A nanobody against a ribbon-helix-helix protein

The surface this nanobody covers is mostly helical, with isoleucines, leucines and alanines set among polar and charged residues, and it extends onto nearby loops. It belongs to a putative DNA-binding ribbon-helix-helix protein from Alphaproteobacteria.

Target sequence: MIRKHSVSLHGHRTSFSLEDAFYDELKSLAERNGKTLAQQIRIIDDTRRPEVNLSSAIRLAVLANMKDRLSQQGVA

Starting nanobody: QLQLVESGGGLVQAGGSMRLSCAASGTDWVAAMGWHRQAPGKQRELVAKIIGREPDYDDSVKGRFTISRDNTKNTVYLQMNSLKVEDTAVYYCAASHISFLDLDYWGQGTQVTVSS

Computed backbone of the complex, before any changes:
């Protein structure tokens, strides 16, 4: 199920759309990093290339996190 | 594969300034970059990190060191001012993709020597 979300980033309202499974993994990523959900999204937004929209950037960040975790556990 | 190359180290007198650079290559993402240092006989310790655009500093360097980042060059900088003899160490650039608690990538290190 894809859902629309809103967040305030650097004083500006921004929206993104995510499937529930990606949203859950984003929450897990934030918890692992000791960040609120909003803080984690701000990090992703600060890091993304301008031509990559926020929703896509979040999905790619979740994918990168899952790949990093697999490498750390030795499951290749 | 993420690779990190440091530059800018050397010898400087106490009270002086020095700037270190670290360029990341072979990467899609670098969410966190930072600097650690290791003095002889000591364990490696965090000096400064930048996550997204937000810096964080060890208390021993606050007000003297500034970390900054150029996303177009995927490069992080450490400006070191008011250097002290105890800042003498090998300085290592470190980075992680998105899970910055696990710094998986390290540079080779650059020597910084502060003489009195």

Residues are numbered sequentially along each chain, not by an antibody scheme. Every structure and outcome here is computed, and nothing is measured. Each step makes one change to the parent, meaning the best design so far.

What does V30→T do in the binder's CDR1? By the model, binding is about as likely as before, and the parent stays. Valine and the similarly shaped threonine both just graze target T47. Binder H97 loses its hydrogen bond to target D68, and binder F100 leaves target N33 and K35, at no evident cost.

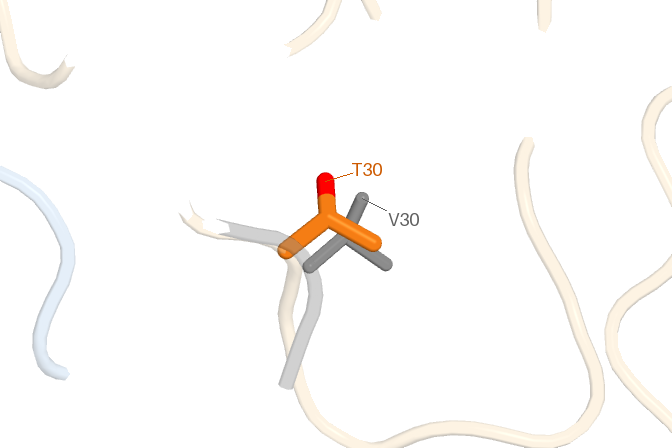
V30→T is shown with the old side chain in gray and the new in orange; target residues, blue in close-ups, are too distant to appear here. These views use one predicted model apiece and draw its polar contacts as dashes; a bond that most other predictions lack is treated as absent in the text.

How does I98→V fare in CDR3? The modelled chance of binding is much the same, so I98 remains. Isoleucine rests against target L29, A61 and N65, whereas the shorter valine meets A64, N65 and D68. Both make a backbone hydrogen bond to target N33, which may matter more than the exact packing.

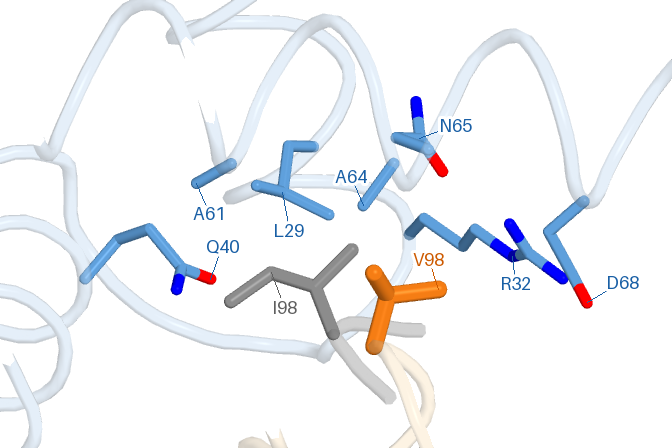
I98→V is shown among target residues including L29, A61, A64, N65 and D68.

What follows from V30→L, a longer side chain in CDR1? The model makes this design about as likely to bind as the parent, which is retained. Leucine still only brushes target T47, although binder D28 gains a salt bridge to target R49. With valine, threonine and leucine faring alike, position 30 seems to contribute little directly.

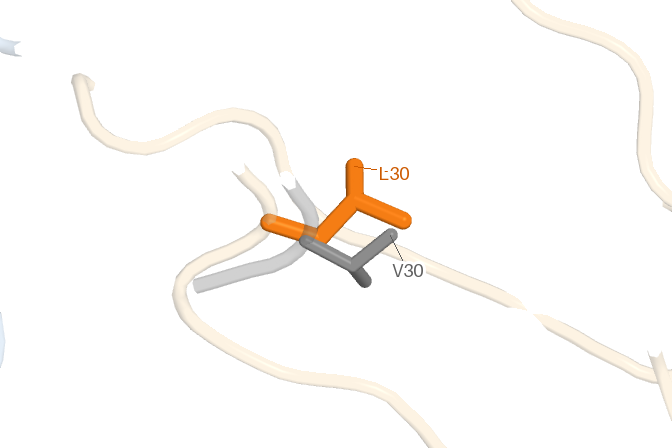
V30→L is shown with no target residue near enough to draw.

What about I51→L in CDR2? This design is more likely to bind, by the model, and becomes the parent. Both isomers lie against target I43, so the benefit may come from adjustments elsewhere. Binder W29 gains a hydrogen bond to target T47, and binder S99 meets target N65 and bonds to D68. Meanwhile, binder H97 loses its bond to that aspartate, and binder I98 leaves target L29 and A61.

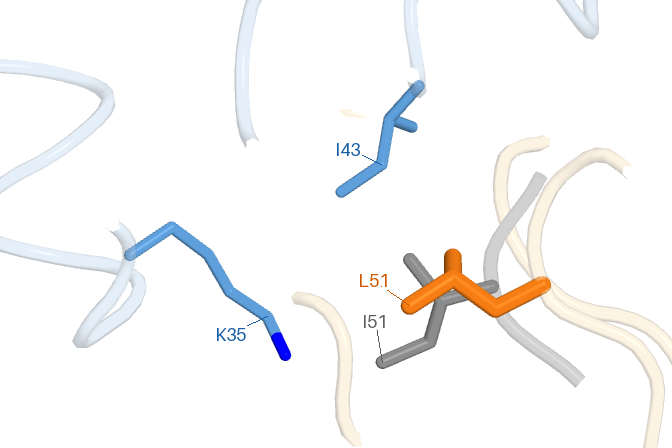
I51→L is shown beside target K35 and I43.

Where does L51→W take the design? Binding becomes far less likely, by the model, and leucine stays. Leucine sits against target I43, but with tryptophan the binder cannot be placed reliably, so there are no new contacts to inspect. The bulky indole may simply be too large for the site.

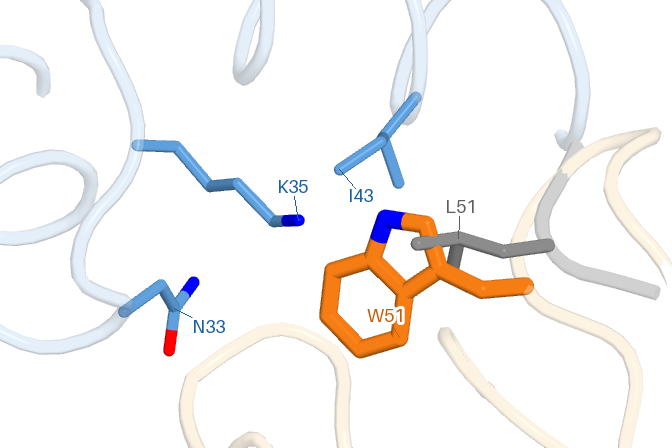
L51→W is shown with target N33, K35 and I43.

How does L51→K compare with the parent? It is less likely to bind, by the model, and is set aside. The hydrophobic contact with target I43 gives way to a positive charge near target K35, which suggests repulsion on top of lost packing. Binder R53 also loses its backbone hydrogen bond to target D46, and a new salt bridge from binder D28 to target K67 apparently does not compensate.

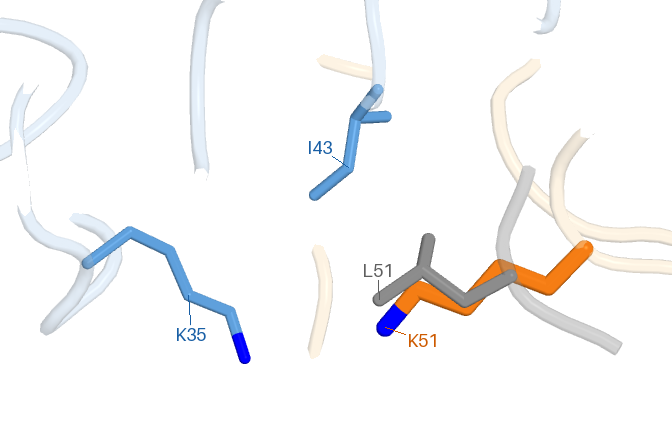
L51→K is shown next to target K35 and I43.

What happens with W29→D in CDR1? The model finds this design much less likely to bind, and the parent stands. Tryptophan spreads over target I44, R48, A57, L60 and A61 and hydrogen-bonds to T47. With aspartate, no dependable arrangement of the complex emerges. A small, charged side chain is probably a poor partner for this largely nonpolar patch.

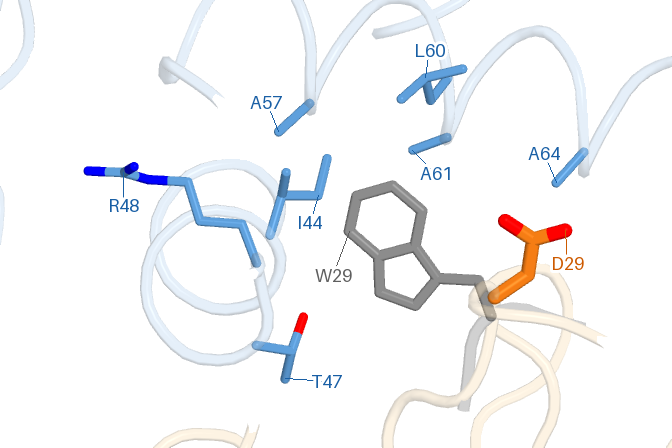
W29→D is shown with target residues including I44, T47, A57, L60 and A61.

And what of W29→Y at the same position? It too is far less likely to bind, by the model, so tryptophan remains. Tyrosine keeps the bond to target T47, touches I44 and A61 and adds A64, but it misses R48, A57 and L60. Binder R53 also loses contacts with target H10 and D46. An aromatic ring alone seems insufficient here without the breadth of the indole.

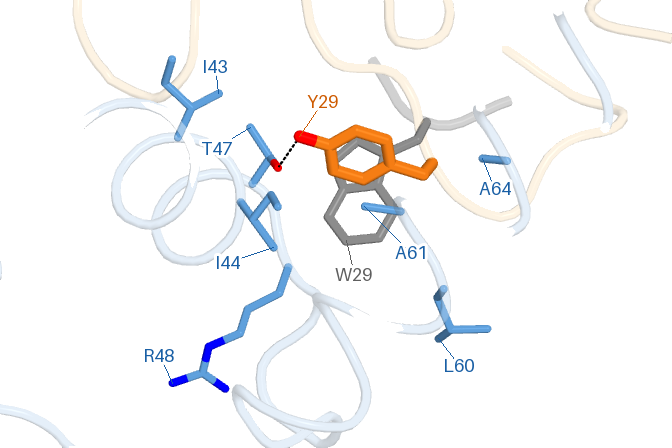
W29→Y is shown with target residues including I44, T47, R48, L60, A61 and A64.

What is the effect of L101→I in CDR3? By the model, the design is less likely to bind, and leucine is kept. Leucine leans on target N33 and K35, while isoleucine makes no lasting contact. Moving the branch closer to the backbone plausibly leaves the side chain poorly shaped to reach them.

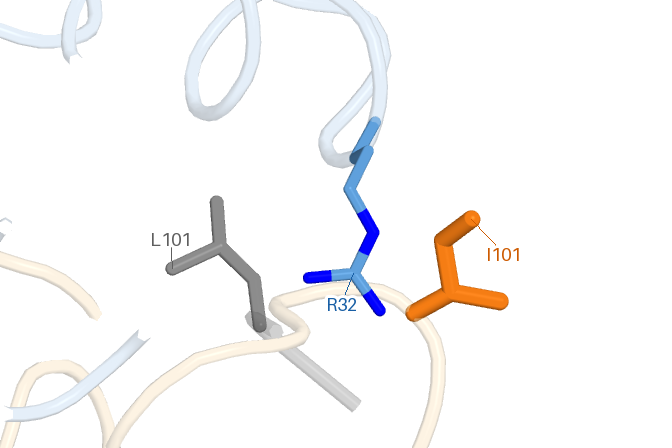
L101→I is shown near target R32, with the old binder laid onto the new pose.

How does the neighboring change F100→N turn out? This step makes binding far more likely, by the model, and supplies the new parent. Both residues only skim target N33, so their own contacts do not explain the gain. Binder W29 trades its hydrogen bond to target T47 for packing against T47 and A64. One possibility is that a small polar residue suits this loop position better than a hydrophobic ring with little to cover.

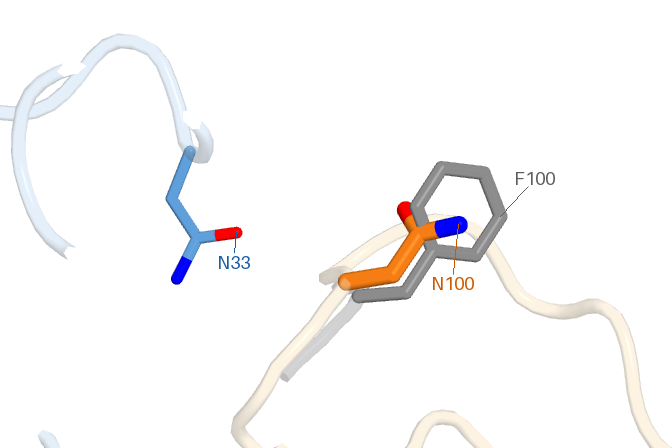
F100→N is shown beside target N33.

What comes of H97→Y in CDR3? The design is much less likely to bind, by the model, and histidine stays. Either ring lies against target A64 and D68, but with tyrosine, binder W29 loses its hold on target R48, A57 and L60. The larger ring may disturb the tryptophan's seating even while keeping its own partners.

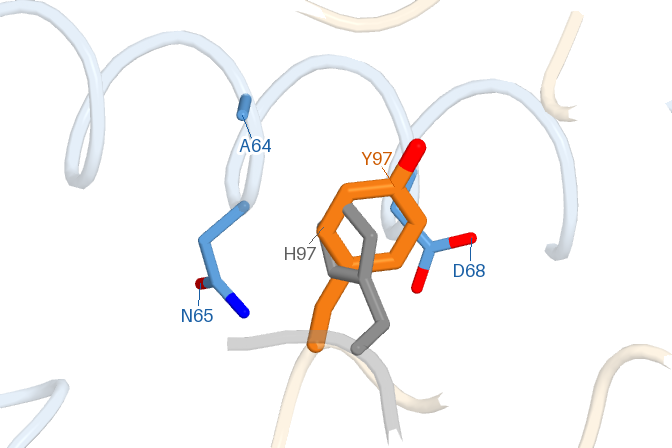
H97→Y is shown with target A64, N65 and D68.

What does S99→H do in the same loop? Modelled binding becomes far less likely, and the change is dropped. Histidine preserves serine's packing against target N65 and D68 and its hydrogen bond to D68, but not its backbone bond to target R32. Binder W29 also comes away from target I44, T47 and R48, suggesting that added bulk here is felt across the interface.

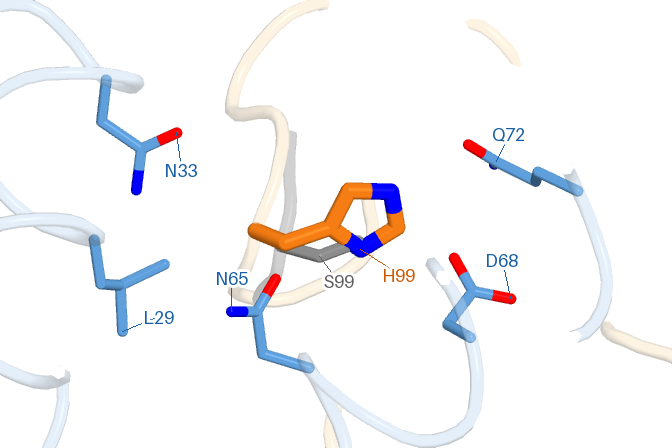
S99→H is shown with target L29, N33, N65, D68 and Q72.

How does A31→L play out in CDR1? By the model, it leaves the design far less likely to bind, so alanine remains. Alanine hardly reaches target I43 and T47, whereas leucine presses against I43. Binder W29 and H97 both lose target A64, although other contacts form in CDR3. The contacts do not clearly account for so large a drop, but crowding is a possible cause.

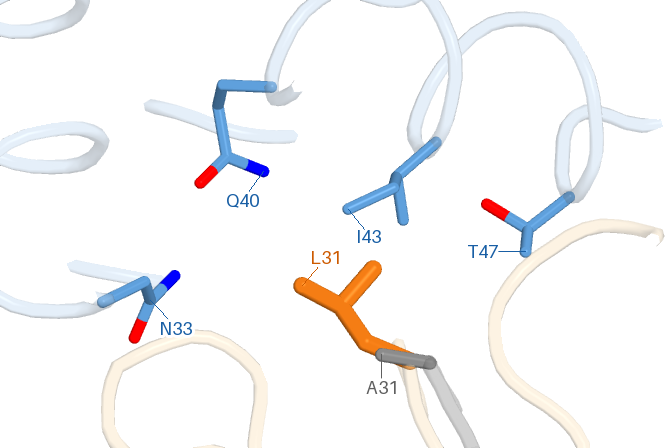
A31→L is shown with target N33, Q40, I43 and T47.

What happens when R53→G removes a CDR2 side chain? Binding is about equally likely, by the model, and the parent keeps arginine. Its hydrogen bond to target H10 and salt bridge to target D46 disappear, but the backbone bond to D46 survives. Binder G52 and E54 pick up contacts with target R42, which may offset the loss.

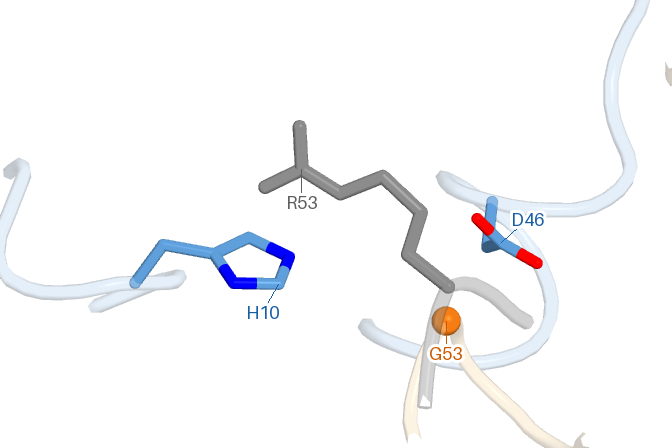
R53→G is shown with target H10 and D46.

Where does N100→I lead in CDR3? The model rates this design much less likely to bind, and asparagine stays. Its light touch on target N33 is gone, isoleucine finds no stable partner, and the binder shifts, taking its W29 off target R48 and A57. Since phenylalanine and isoleucine both trail asparagine, polarity or backbone preference here may help set the loop's shape.

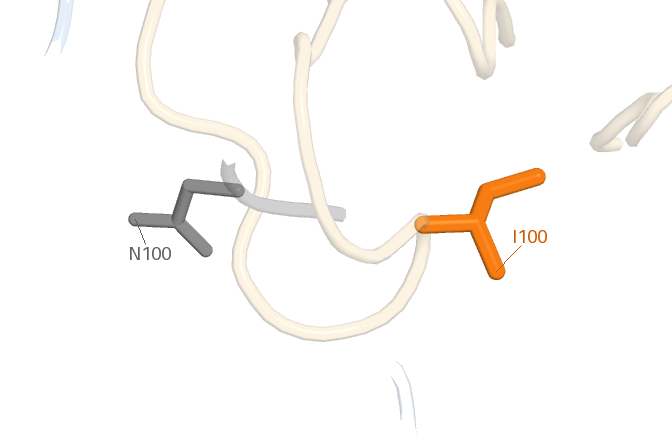
N100→I is shown with the old binder laid onto the new pose and no target residue close enough to draw.

What difference does the extra methyl group of S99→T make? The design is far less likely to bind, by the model, so serine is retained. Threonine keeps the contacts with target N65 and D68 and adds A64, but the backbone bond to target R32 goes. As with histidine, binder W29 loses target I44, T47 and R48, which suggests that position 99 has little room to spare.

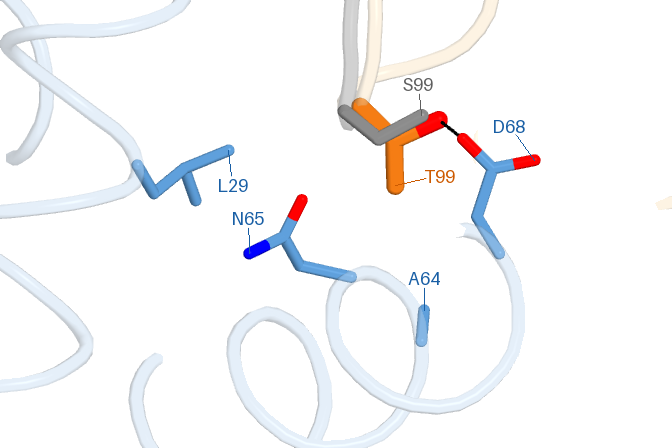
S99→T is shown with target L29, A64, N65 and D68.

How does S96→A fare near the start of CDR3? It is more likely to bind, by the model, and is carried forward. Neither residue has a persistent target contact, but binder N71, in the framework, gains hydrogen bonds to the backbone of target T47 and R48. The effect is presumably indirect, perhaps through the way the loop is supported.

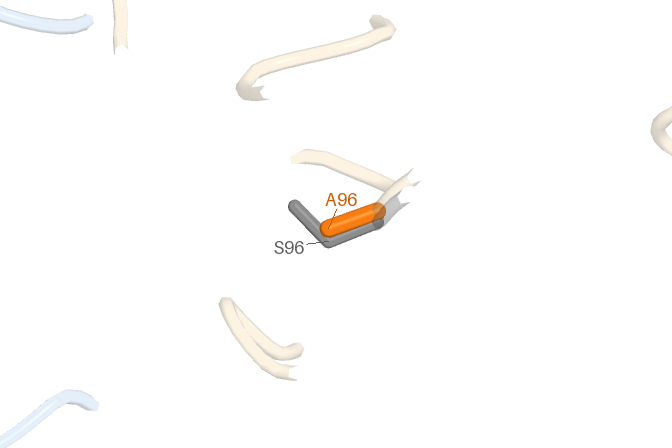
S96→A is shown with no target residue within drawing distance.

What results from R53→K, which keeps the positive charge? The modelled likelihood of binding hardly moves, and the parent is unchanged. Lysine keeps the packing and backbone bond with target D46 but lacks arginine's salt bridge and its bond to target H10. Together with the glycine result, this suggests that the backbone matters more here than the side chain.

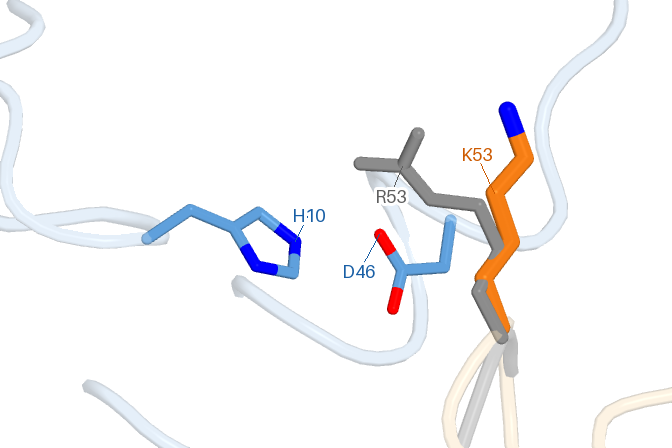
R53→K is shown beside target H10 and D46.

What does H97→T do in CDR3? By the model, this step makes binding less likely, and it is not kept. Threonine hydrogen-bonds to target D68 but gives up histidine's packing against A64 and D68. Binder W29 loses target A64, and binder N71 its bond to the backbone of target T47. With both tyrosine and threonine behind it, histidine seems to offer a suitable size and shape.

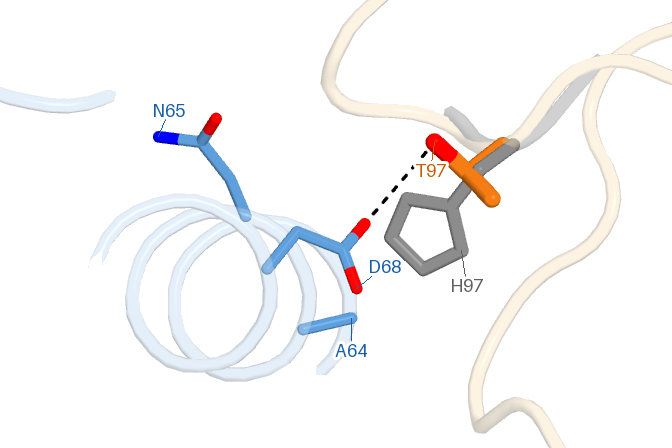
H97→T is shown with target A64, N65 and D68.

The best design overall carries I51→L, F100→N and S96→A. By the model it is far more likely to bind than the starting nanobody, and its interface is predicted with confidence.

Final sequence: QLQLVESGGGLVQAGGSMRLSCAASGTDWVAAMGWHRQAPGKQRELVAKILGREPDYDDSVKGRFTISRDNTKNTVYLQMNSLKVEDTAVYYCAAAHISNLDLDYWGQGTQVTVSS

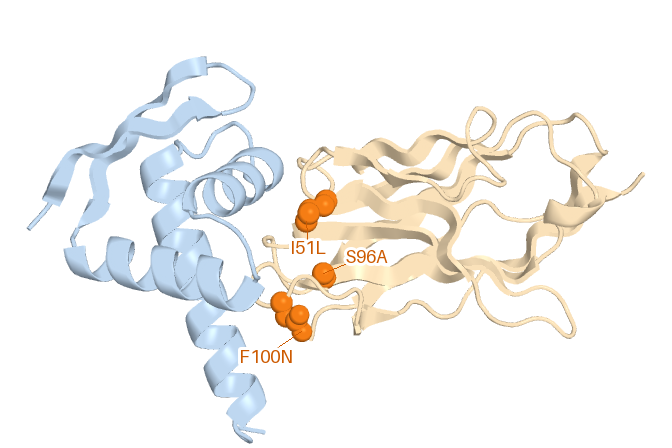
The whole final complex is shown with the target in pale blue, the binder in pale orange and the side chains that differ from the start as orange spheres.

Against this target, the predictions favor a binder built around tryptophan at position 29, covering target I44, T47, R48, A57, L60, A61 and A64. They favor leucine at 51 against target I43, leucine at 101 against target N33 and K35, and histidine at 97 and serine at 99 beside target D68. Asparagine at 100 and alanine at 31 and 96 are preferred despite little or no direct contact. Binder positions 53 and 98 make backbone bonds to target D46 and N33, respectively, and tolerate the substitutions tried, as does position 30. The final interface also has salt bridges from binder D28 and E54 to target R49 and R42, and framework hydrogen bonds from binder N71 and T72, though no step tests these positions.

The predictions argue against aspartate or tyrosine at binder position 29, great bulk or positive charge at 51, large hydrophobic residues at 100, isoleucine at 101, tyrosine or threonine at 97, and larger side chains at 31 or 99. Several of these changes keep their local contacts while loosening those of binder W29, so a change is best judged by its effect on the whole predicted interface.